# Antibody Fv designs against a bacterial putative pterin-4-alpha-carbinolamine dehydratase

Target (residues cited without a prefix): MRRRILLSGLAVTGLMGATANGANANNGKLNPQQLAQIVPQGWQVIAGKKLSREFKFKDFVQAFGFMTKVGIAAEKLEHHPEWLNIYNSVSIDLTTHDAGGITSLDIELATKINALL

Starting Fv (heavy chain H: and light chain L:, each numbered sequentially): VH: EVQLQESGPSLVKPSQTLSLTCSVTGDSSRRTAWSWIRKFPGNKLEYMGYIKPSGKPYYHPSLKSRISITRDTSKNQYYLQLNSVTTEDTATYYCASLSLDVWGAGTTVTVSS VL: DIVLTQSPATLSVTPGDSVSLSCRASQSVYALLHWYQQKSHESPRLLIKYAYLLASGIPSRFSGSGSGTDFTLSINSVETEDFGMYFCQQDSDEPYTFGGGTKLEIK

This is the structural model for those sequences.
């Protein structure tokens, strides 16, 4: 699976995009004001860097089933969570590494994860 | 803001290949996956397939043997090819974003002798 | 394949009436059920995402509810621009499918 590229036009670049432009290159990273208006219910912004949410289920089977559905959704978007499962608990963090923070793709996946509950 | 426009022939003969282009303009910086949908006479909608950011396609199983979805990222264009068409392929064809929140205007294709 | 059954097929109303349109899925789609409007000679327009989230620019008289297999689109006080076709769509399981549509028409 290919790495996510943050720039419009699929970024090759930088060429275009992004990087030759110095510190303020548009990489799709959302600013705090944008985030405050669109963060899906139940998710927290951590250090401006990631969306985080913890989910609790009846038992391990329910937690693992949920993770499977999330995995399918993530693979369709080609954007994958960082996550931890302990028994009935699933902790999910979403970030866009190439952007150094949260993009609309993280918001999209978080919203879809909520819809899988 | 992103805009989509389909282009291609309005009339195709049976057994030929239908080829359509979706041109993407405006701010598409956050959308790298695109879908093709068609609407038959009688208001039946069919999700034909999509192309992932990697360029890997997904196809509806009933179309799998005849369909190809490809792209040219340098032109920001996405292509639908449907082989061996019949009159049952007469429909309005739409391109749309993967999440179906942005749609093209649609192009009507008639398959007829 | 997940079948989405919309009812009624046609709904005739007077502007100002409040209406509800039904979509039933043959198996659970969780909340991965979306609603579209299509007027004559136009492209579909997204109304409701994920069962209840109102899309950008859509009037608040539209609302959605449901999860699992039973979903409802509600229009509070129908306006003349609301007449047209309404479709539900699921993206829980491939192949993604649409309902057969409900035609909302003037009485």
């Amino acid at each position: 699976m290919r790495r996510r590229i943050l720039l419009s036009g699929l970024a090759v670049t930088g060429l275009m995009g992004a990087t030759a432009n110095g510190a303020n290159a548009n990489n799709g990273k959302l600013n705090p004001q944008q985030l405050a208006q669109i963060v899906p219910q139940g998710w927290q912004v951590i250090a401006g860097k990631k969306l985080s949410r913890e989910f609790k289920f009846k038992d391990f089977v329910q937690a693992f089933g949920f993770m499977t559905k999330v995995g399918i959704a993530a693979e369709k978007l080609e954007h994958h969570p960082e996550w931890l499962n302990i028994y009935n608990s699933v902790s999910i963090d979403l970030t866009t590494h190439d952007a150094g923070g949260i993009t609309s793709l993280d918001i999209e996946l978080a919203t879809k994860i909520n819809a899988l509950l | 803001e992103v805009q989509l426009q389909e282009s291609g022939p309005s009339l195709v003969k049976p057994s030929q290949t239908l080829s359509l282009t979706c041109s993407v303009t405006g701010d598409s910086s956050r959308r790298t996956a695109w879908s093709w949908i068609r609407k038959f006479p009688g208001n039946k909608l069919e999700y034909m397939g999509y192309i992932k950011p990697s360029g890997k396609p997904y196809y509806h199983p009933s179309l799998k043997s005849r369909i190809s979805i490809t792209r040219d990222t340098s032109k920001n264009q996405y292509y639908l090819q449907l082989n061996s068409v019949t009159t049952e392929d007469t429909a309005t064809y739409y391109c749309a974003s993967l999440s179906l929140d942005v749609w093209g205007a649609g192009t009507t294709v008639t398959v007829s002798s | 394949d997940i079948v989405l059954t919309q009812s009624p097929a046609t709904l005739s109303v007077t502007p100002g009436d409040s209406v509800s349109l039904s979509c039933r899925a043959s198996q659970s789609v969780y909340a991965l059920l979306h609603w579209y409007q299509q007027k004559s000679h136009e492209s579909p327009r997204l109304l409701i995402k994920y069962a209840y989230l109102l899309a950008s620019g859509i009037p608040s008289r539209f609302s959605g509810s449901g999860s699992g297999t039973d979903f409802t689109l509600s229009i509070n006080s129908v306006e003349t621009e609301d007449f047209g076709m309404y479709f539900c769509q699921q993206d829980s399981d491939e192949p993604y499918t649409f309902g057969g549509g409900t035609k909302l028409e003037i009485k």

All structures and effects on binding were predicted by computer, not measured.

## 1. L:L32V

L:L32V probably improved binding. In CDR-L1, L:Leu32 had packed against the target's helical residues Lys112, Ala115 and Leu116; the shorter valine reached only the last two. The pose shifted and L:Asp91 gained a backbone hydrogen bond to Lys112, suggesting that the smaller side chain let the helix settle better. This design became the parent.

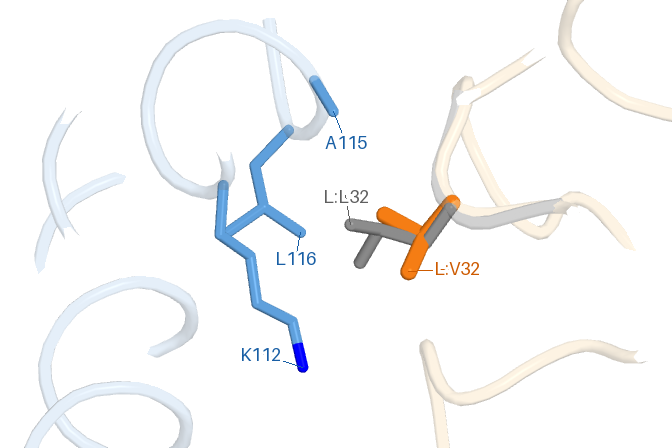
L:L32V near Lys112, Ala115 and Leu116, with the old binder laid onto the new pose (old side chain gray, new orange, target blue). Dashes in these pictures mark polar contacts in a single prediction; the text goes by what most predictions agree on, which may be fewer bonds.

## 2. H:A33G/H:S99I

For H:A33G/H:S99I, predicted affinity went up. In CDR-H3, H:Ser99 had only grazed Thr13 and Glu108, whereas isoleucine packed against Glu108, and L:Tyr50 recovered a hydrogen bond to that glutamate. Neither residue at H:33 in CDR-H1 made steady contact. Better filling beside Glu108 was a plausible cause, though the substitutions were not separated. Both were carried forward.

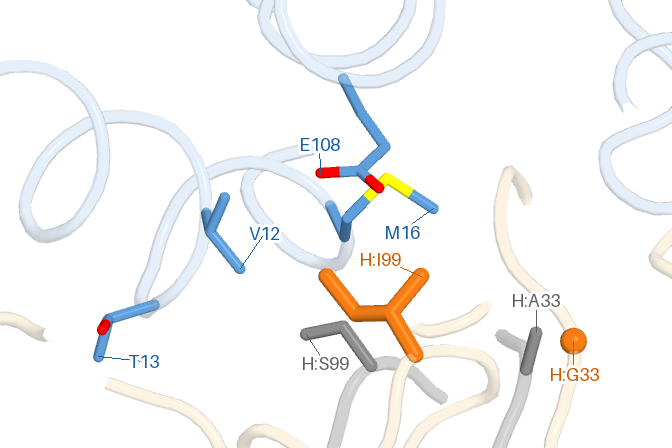
H:S99I and H:A33G with Val12, Thr13, Met16 and Glu108.

## 3. H:P53K

When it came to H:P53K, predicted binding got better. H:Pro53 in CDR-H2 had rested against the loop residue Glu78; lysine hydrogen-bonded to it through the backbone. Neighboring H:Lys52 also gained a hydrogen bond to the Glu75 backbone. Replacing proline frees an amide NH and relaxes the chain, which may have mattered more than the added charge. The substitution was kept.

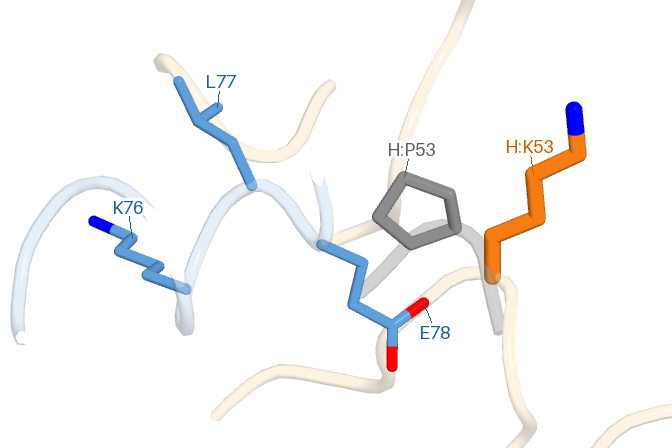
H:P53K with Lys76, Leu77 and Glu78.

## 4. L:Y30D/L:Y96R

With L:Y30D/L:Y96R present, the hold on the target was predicted to loosen greatly. L:Tyr30 in CDR-L1 had packed on Lys69 and Leu116, while L:Tyr96 in CDR-L3 had packed on and hydrogen-bonded to Lys76. The variant could not be placed reliably. Losing the ring at L:30 or setting a positive charge beside Lys76 could have been responsible. The parent stayed.

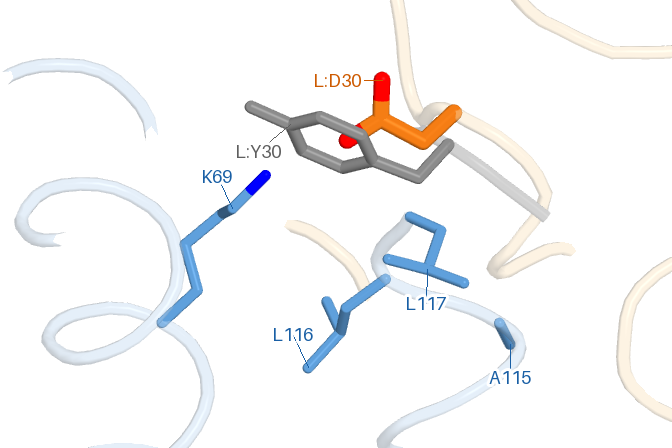
L:Y30D laid onto the parent's pose, with Lys69, Ala115, Leu116 and Leu117.

## 5. L:E94L

L:E94L weakened predicted binding versus the parent and was dropped. Neither side chain at this CDR-L3 position touched the target steadily, so the contacts did not explain the loss.

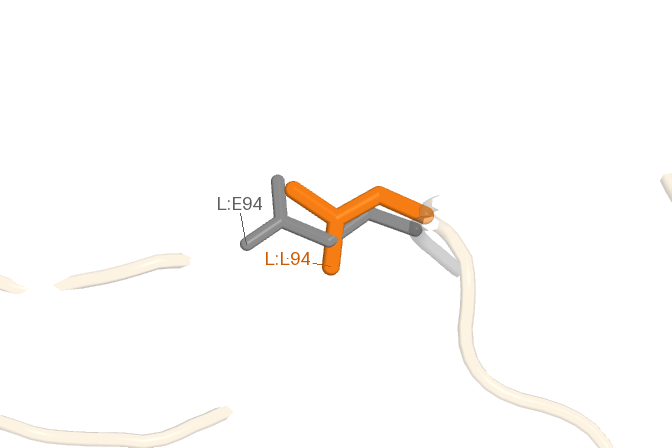
L:E94L, with no target residue close enough to draw.

## 6. H:R30F/H:T32Y/L:A31Y

H:R30F/H:T32Y/L:A31Y probably impaired binding severely. In CDR-H1, H:Arg30 had bonded to the Asn27 backbone and formed a salt bridge with Asp98, and H:Thr32 had packed on Leu77 and Leu105. L:Ala31 had lain against Ala115, backbone bonded to backbone. No trustworthy pose emerged, perhaps because the rings crowded these sites while the salt bridge was removed. None was retained.

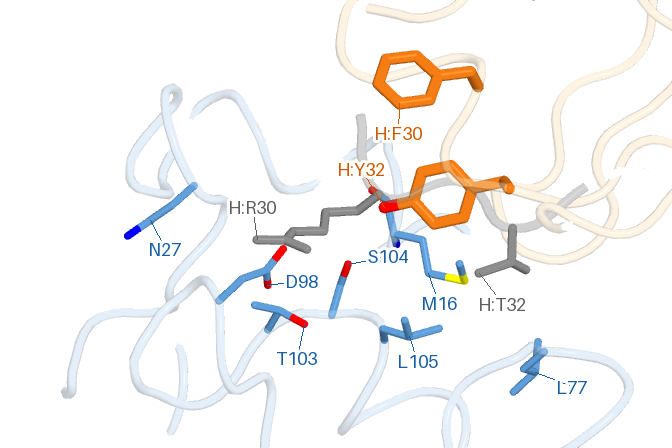
H:R30F and H:T32Y laid onto the parent's pose, near Asn27, Leu77, Asp98 and Leu105.

## 7. L:A31K/L:D93M

For L:A31K/L:D93M, predicted affinity was essentially flat. L:Lys31 preserved alanine's packing and backbone hydrogen bond with Ala115, as might be expected of a largely main-chain contact. Position L:93 in CDR-L3 had no steady partner before or after. The parent was unchanged.

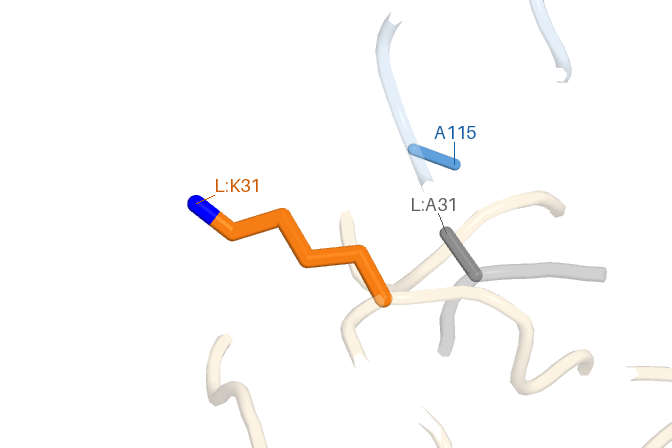
L:A31K beside Ala115.

## 8. L:Y30W/L:Y50L/L:D91N

As for L:Y30W/L:Y50L/L:D91N, predicted binding got far worse, and the model found no dependable pose. L:Tyr50 in CDR-L2 had hydrogen-bonded to Glu108 and covered Thr111, Lys112 and Ala115, while L:Asp91 in CDR-L3 had formed salt bridges with Lys76 and Lys112. Leucine lacks the hydroxyl and ring, asparagine lacks the charge, and tryptophan added bulk where L:Tyr30 had met Lys69 and Leu116. Any of these could have contributed, and all were discarded.

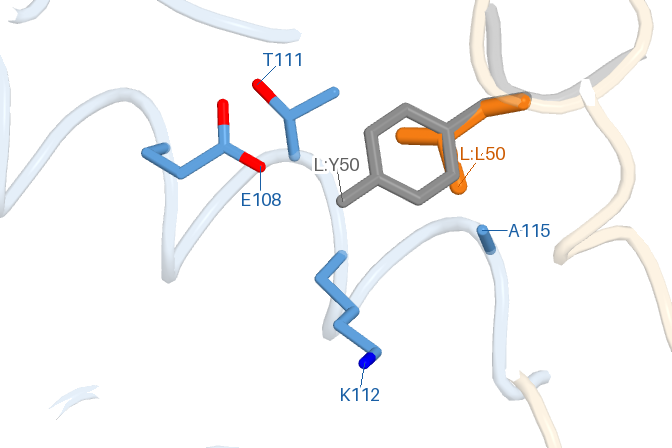
L:Y50L laid onto the parent's pose, with Glu108, Thr111, Lys112 and Ala115.

## 9. L:S92L

With L:S92L in place, the modelled grip held about steady. Serine in CDR-L3 had made no lasting contact; leucine brushed Leu116, but L:Val32 lost its packing there. One hydrophobic contact seemed to have been traded for another, and the parent was retained.

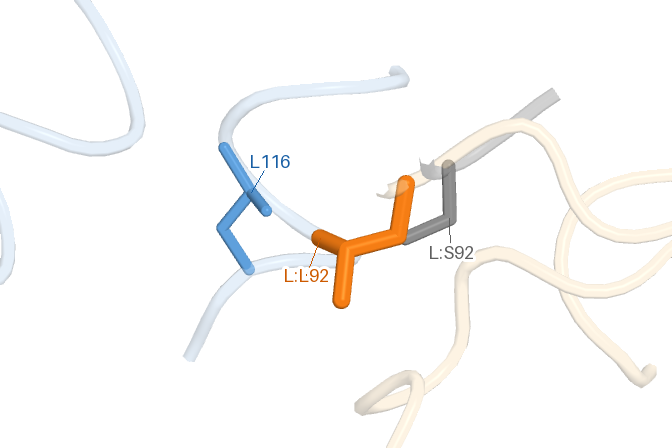
L:S92L near Leu116.

## 10. H:D101N

H:D101N lowered predicted binding relative to the parent. This CDR-H3 position had no steady target contact in either form. In the shifted pose, H:Arg31 gained packing on Leu105 and H:Lys53 engaged Glu78 further, but H:Leu98 came away from Lys76. The aspartate may have helped position its loop, and it was kept.

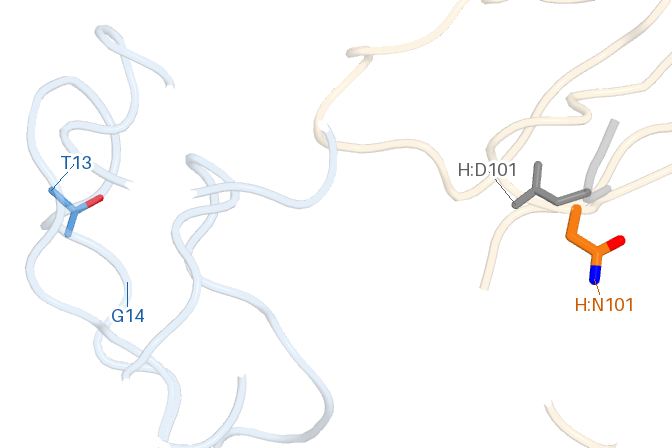
H:D101N with Thr13 and Gly14.

## 11. H:L98D

H:L98D probably impaired binding. Leucine in CDR-H3 had packed against Lys76. Aspartate formed a salt bridge with it instead, while L:Asp91 lost its own. The new acid apparently only displaced an existing partner, at the cost of nonpolar packing. The design was set aside.

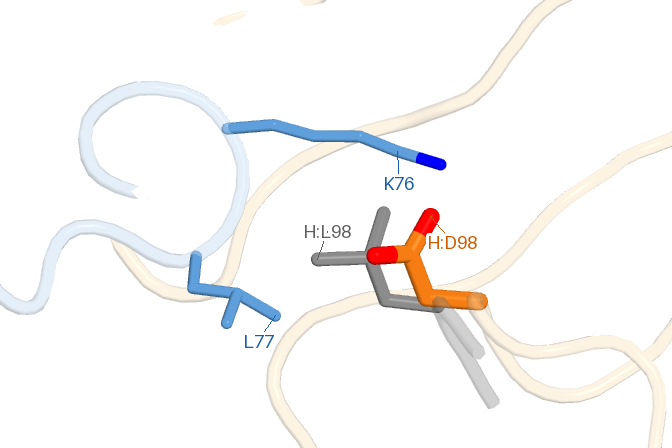
H:L98D with Lys76 and Leu77.

## 12. H:R30K/H:Y50E/L:L54K

For H:R30K/H:Y50E/L:L54K, predicted affinity fell sharply. H:Lys30 kept neither of arginine's bonds to Asn27 and Asp98, and H:Glu50 in CDR-H2 lost tyrosine's packing on Lys76. L:Lys54 in CDR-L2 only skimmed Leu10, where leucine had made no steady contact. H:Lys52 also let go of Glu75, and H:Leu98 of Lys76. The heavy chain's fit around Glu75 and Lys76 seemed to have unravelled, though no single substitution could be blamed. The parent stood.

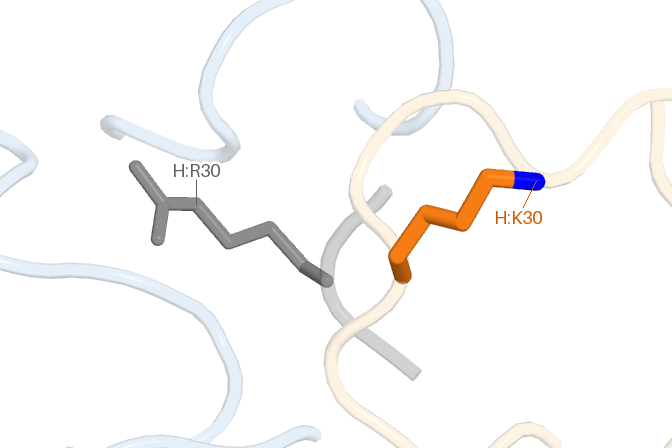
H:R30K, with the old binder laid onto the new pose and no target residue close enough to draw.

## 13. L:Y30F/L:E94L

In the case of L:Y30F/L:E94L, predicted binding got much worse. Phenylalanine packed on Lys69 and Leu116 as tyrosine had, and L:94 remained out of steady contact. L:E94L had been unfavorable alone, but the contacts did not account for this larger drop. The pair was not adopted.

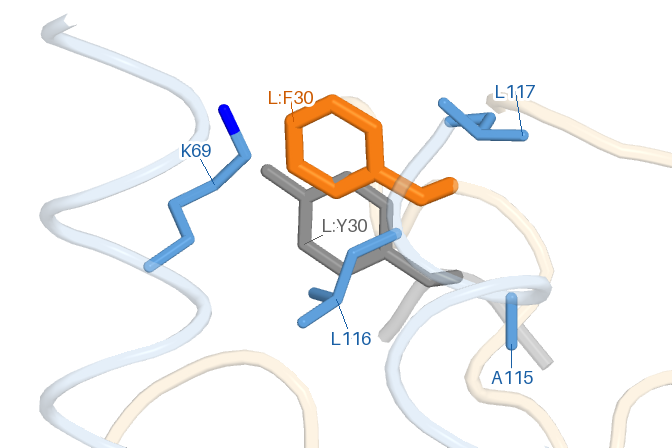
L:Y30F with Lys69, Ala115, Leu116 and Leu117.

## 14. H:T32S/L:Y30F/L:Y96D

With H:T32S/L:Y30F/L:Y96D present, the hold was predicted to tighten. H:Ser32 gave up threonine's packing on Leu105 but stayed against Leu77 and hydrogen-bonded to its backbone. L:Phe30 maintained the contacts with Lys69 and Leu116. L:Asp96 replaced tyrosine's hydrogen bond and packing on Lys76 with a salt bridge, and here L:Asp91 kept its own. The new polar pairings were plausible contributors, although neither was tested alone. This design became the parent.

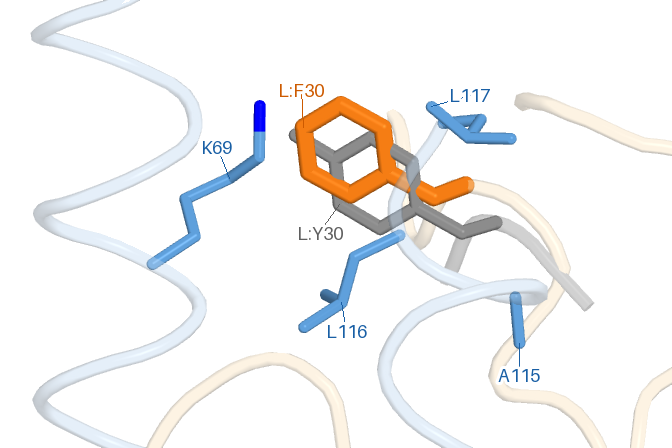
L:Y30F beside Lys69, Ala115, Leu116 and Leu117.

## 15. H:S32Y/H:L98F

H:S32Y/H:L98F reduced predicted binding against the new parent. H:Tyr32 packed on Leu77 and Leu105 but lacked serine's hydrogen bond, while H:Phe98 met Lys76 and Leu77 as leucine had. H:Arg30 lost Asn27 and Asp98, and H:Lys52 lost its salt bridge with Glu75. The larger rings may have pushed these polar partners apart. Neither was kept.

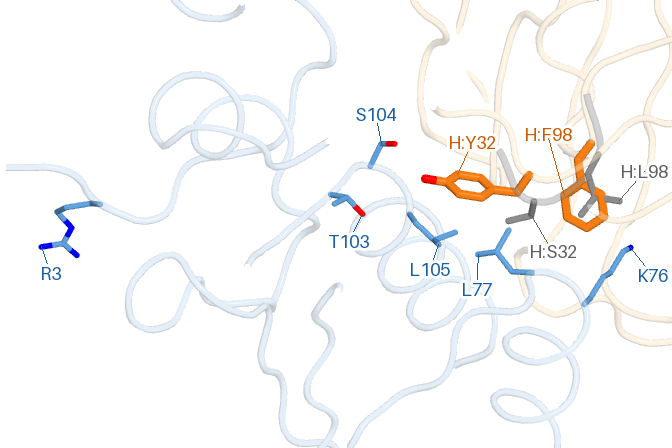
H:S32Y and H:L98F near Lys76, Leu77 and Leu105.

## 16. H:S54N/L:D91A/L:S92K

H:S54N/L:D91A/L:S92K probably impaired binding greatly, leaving the pose uncertain. H:Ser54 in CDR-H2 had hydrogen-bonded to Glu78, L:Asp91 had bridged Lys76 and Lys112, and L:Ser92 had lacked a steady partner. Removing the acid and adding a lysine next door likely disfavored this positive patch, though H:Asn54 may also have hurt. The parent remained.

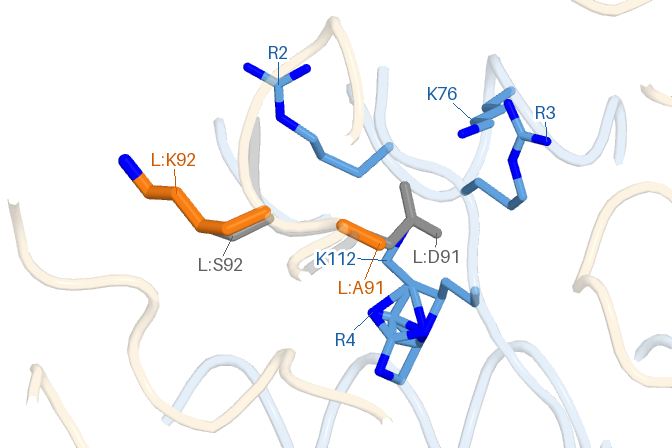
L:D91A and L:S92K laid onto the parent's pose, with Arg2, Arg3, Arg4, Lys76 and Lys112.

## 17. L:D93S

For L:D93S, predicted affinity stayed about level. Neither residue made steady contact, and a shift in pose brought H:Arg30 against Thr103 without evident benefit. This charge appeared dispensable, but the substitution was not carried forward.

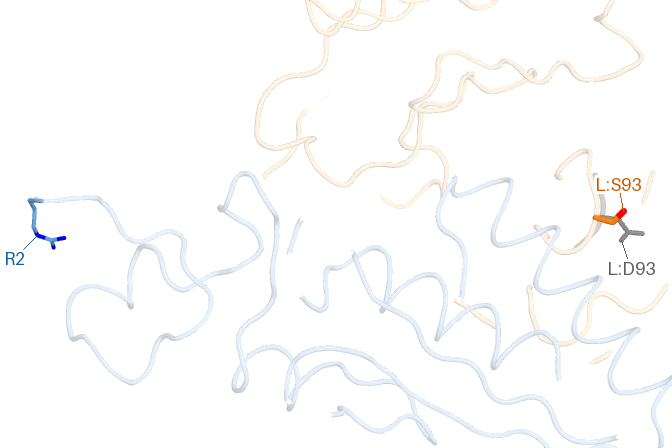
L:D93S near Arg2.

## 18. H:R30T/H:L98I

When it came to H:R30T/H:L98I, predicted binding stayed roughly where it was. H:Thr30 exchanged arginine's bonds to Asn27 and Asp98 for a hydrogen bond to Ser104. H:Ile98 kept the packing on Lys76 but not on Leu77. The arginine therefore seemed replaceable, at least in this combination. The parent was kept.

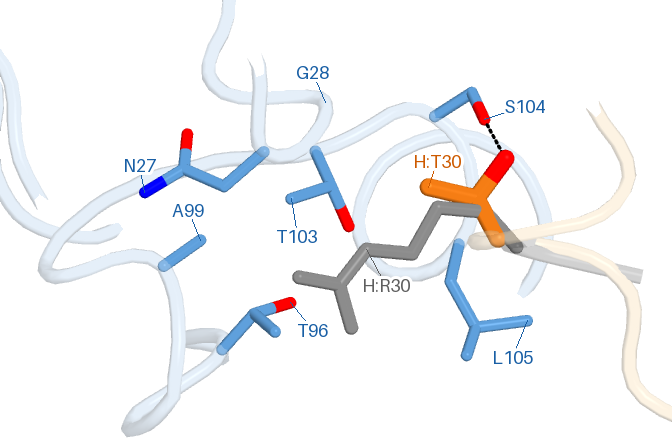
H:R30T with Asn27, Thr103, Ser104 and Leu105.

## Final design and target preferences

Design 14 was the best overall. It carried H:T32S/H:A33G/H:P53K/H:S99I/L:Y30F/L:L32V/L:Y96D and was predicted to bind far better than the starting Fv, with a confidently modelled interface.

Final sequence: VH: EVQLQESGPSLVKPSQTLSLTCSVTGDSSRRSGWSWIRKFPGNKLEYMGYIKKSGKPYYHPSLKSRISITRDTSKNQYYLQLNSVTTEDTATYYCASLILDVWGAGTTVTVSS VL: DIVLTQSPATLSVTPGDSVSLSCRASQSVFAVLHWYQQKSHESPRLLIKYAYLLASGIPSRFSGSGSGTDFTLSINSVETEDFGMYFCQQDSDEPDTFGGGTKLEIK

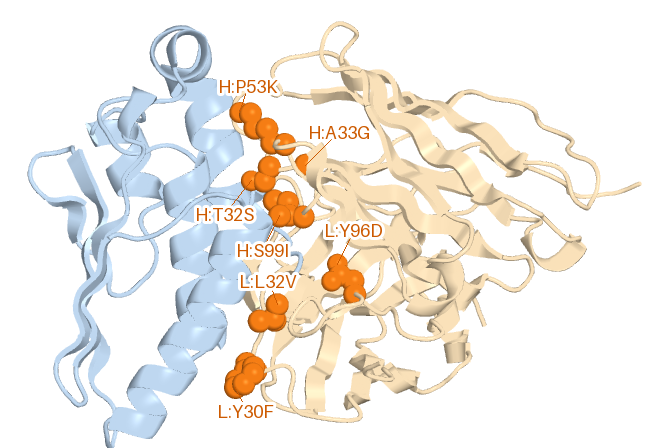
The final complex, with the target pale blue, the binder pale orange and side chains that differ from the start as orange spheres.

Around Lys76 and Lys112, the predictions favored acids at L:91 and L:96, with H:Tyr50 and a branched aliphatic residue at H:98 packing on Lys76. Along the helix from Glu108 to Leu116, they favored L:Tyr50, H:Ile99, a compact L:Val32 and a tyrosine or phenylalanine at L:30, while L:31 appeared to contribute mainly its backbone. From Glu75 to Glu78, the preferred partners were polar: a small H:Ser32, H:Lys52 and H:Ser54, with lysine rather than proline at H:53. Position H:30 accommodated arginine or threonine, each with a hydrogen-bond partner.

The predictions disfavored an acid at H:98, as well as combinations that neutralized L:Asp91, put arginine at L:96, removed either Tyr50 or placed tyrosine at H:32, although these combinations left individual effects unresolved. They also favored leaving L:Glu94 and H:Asp101 alone, even though neither steadily touched the target.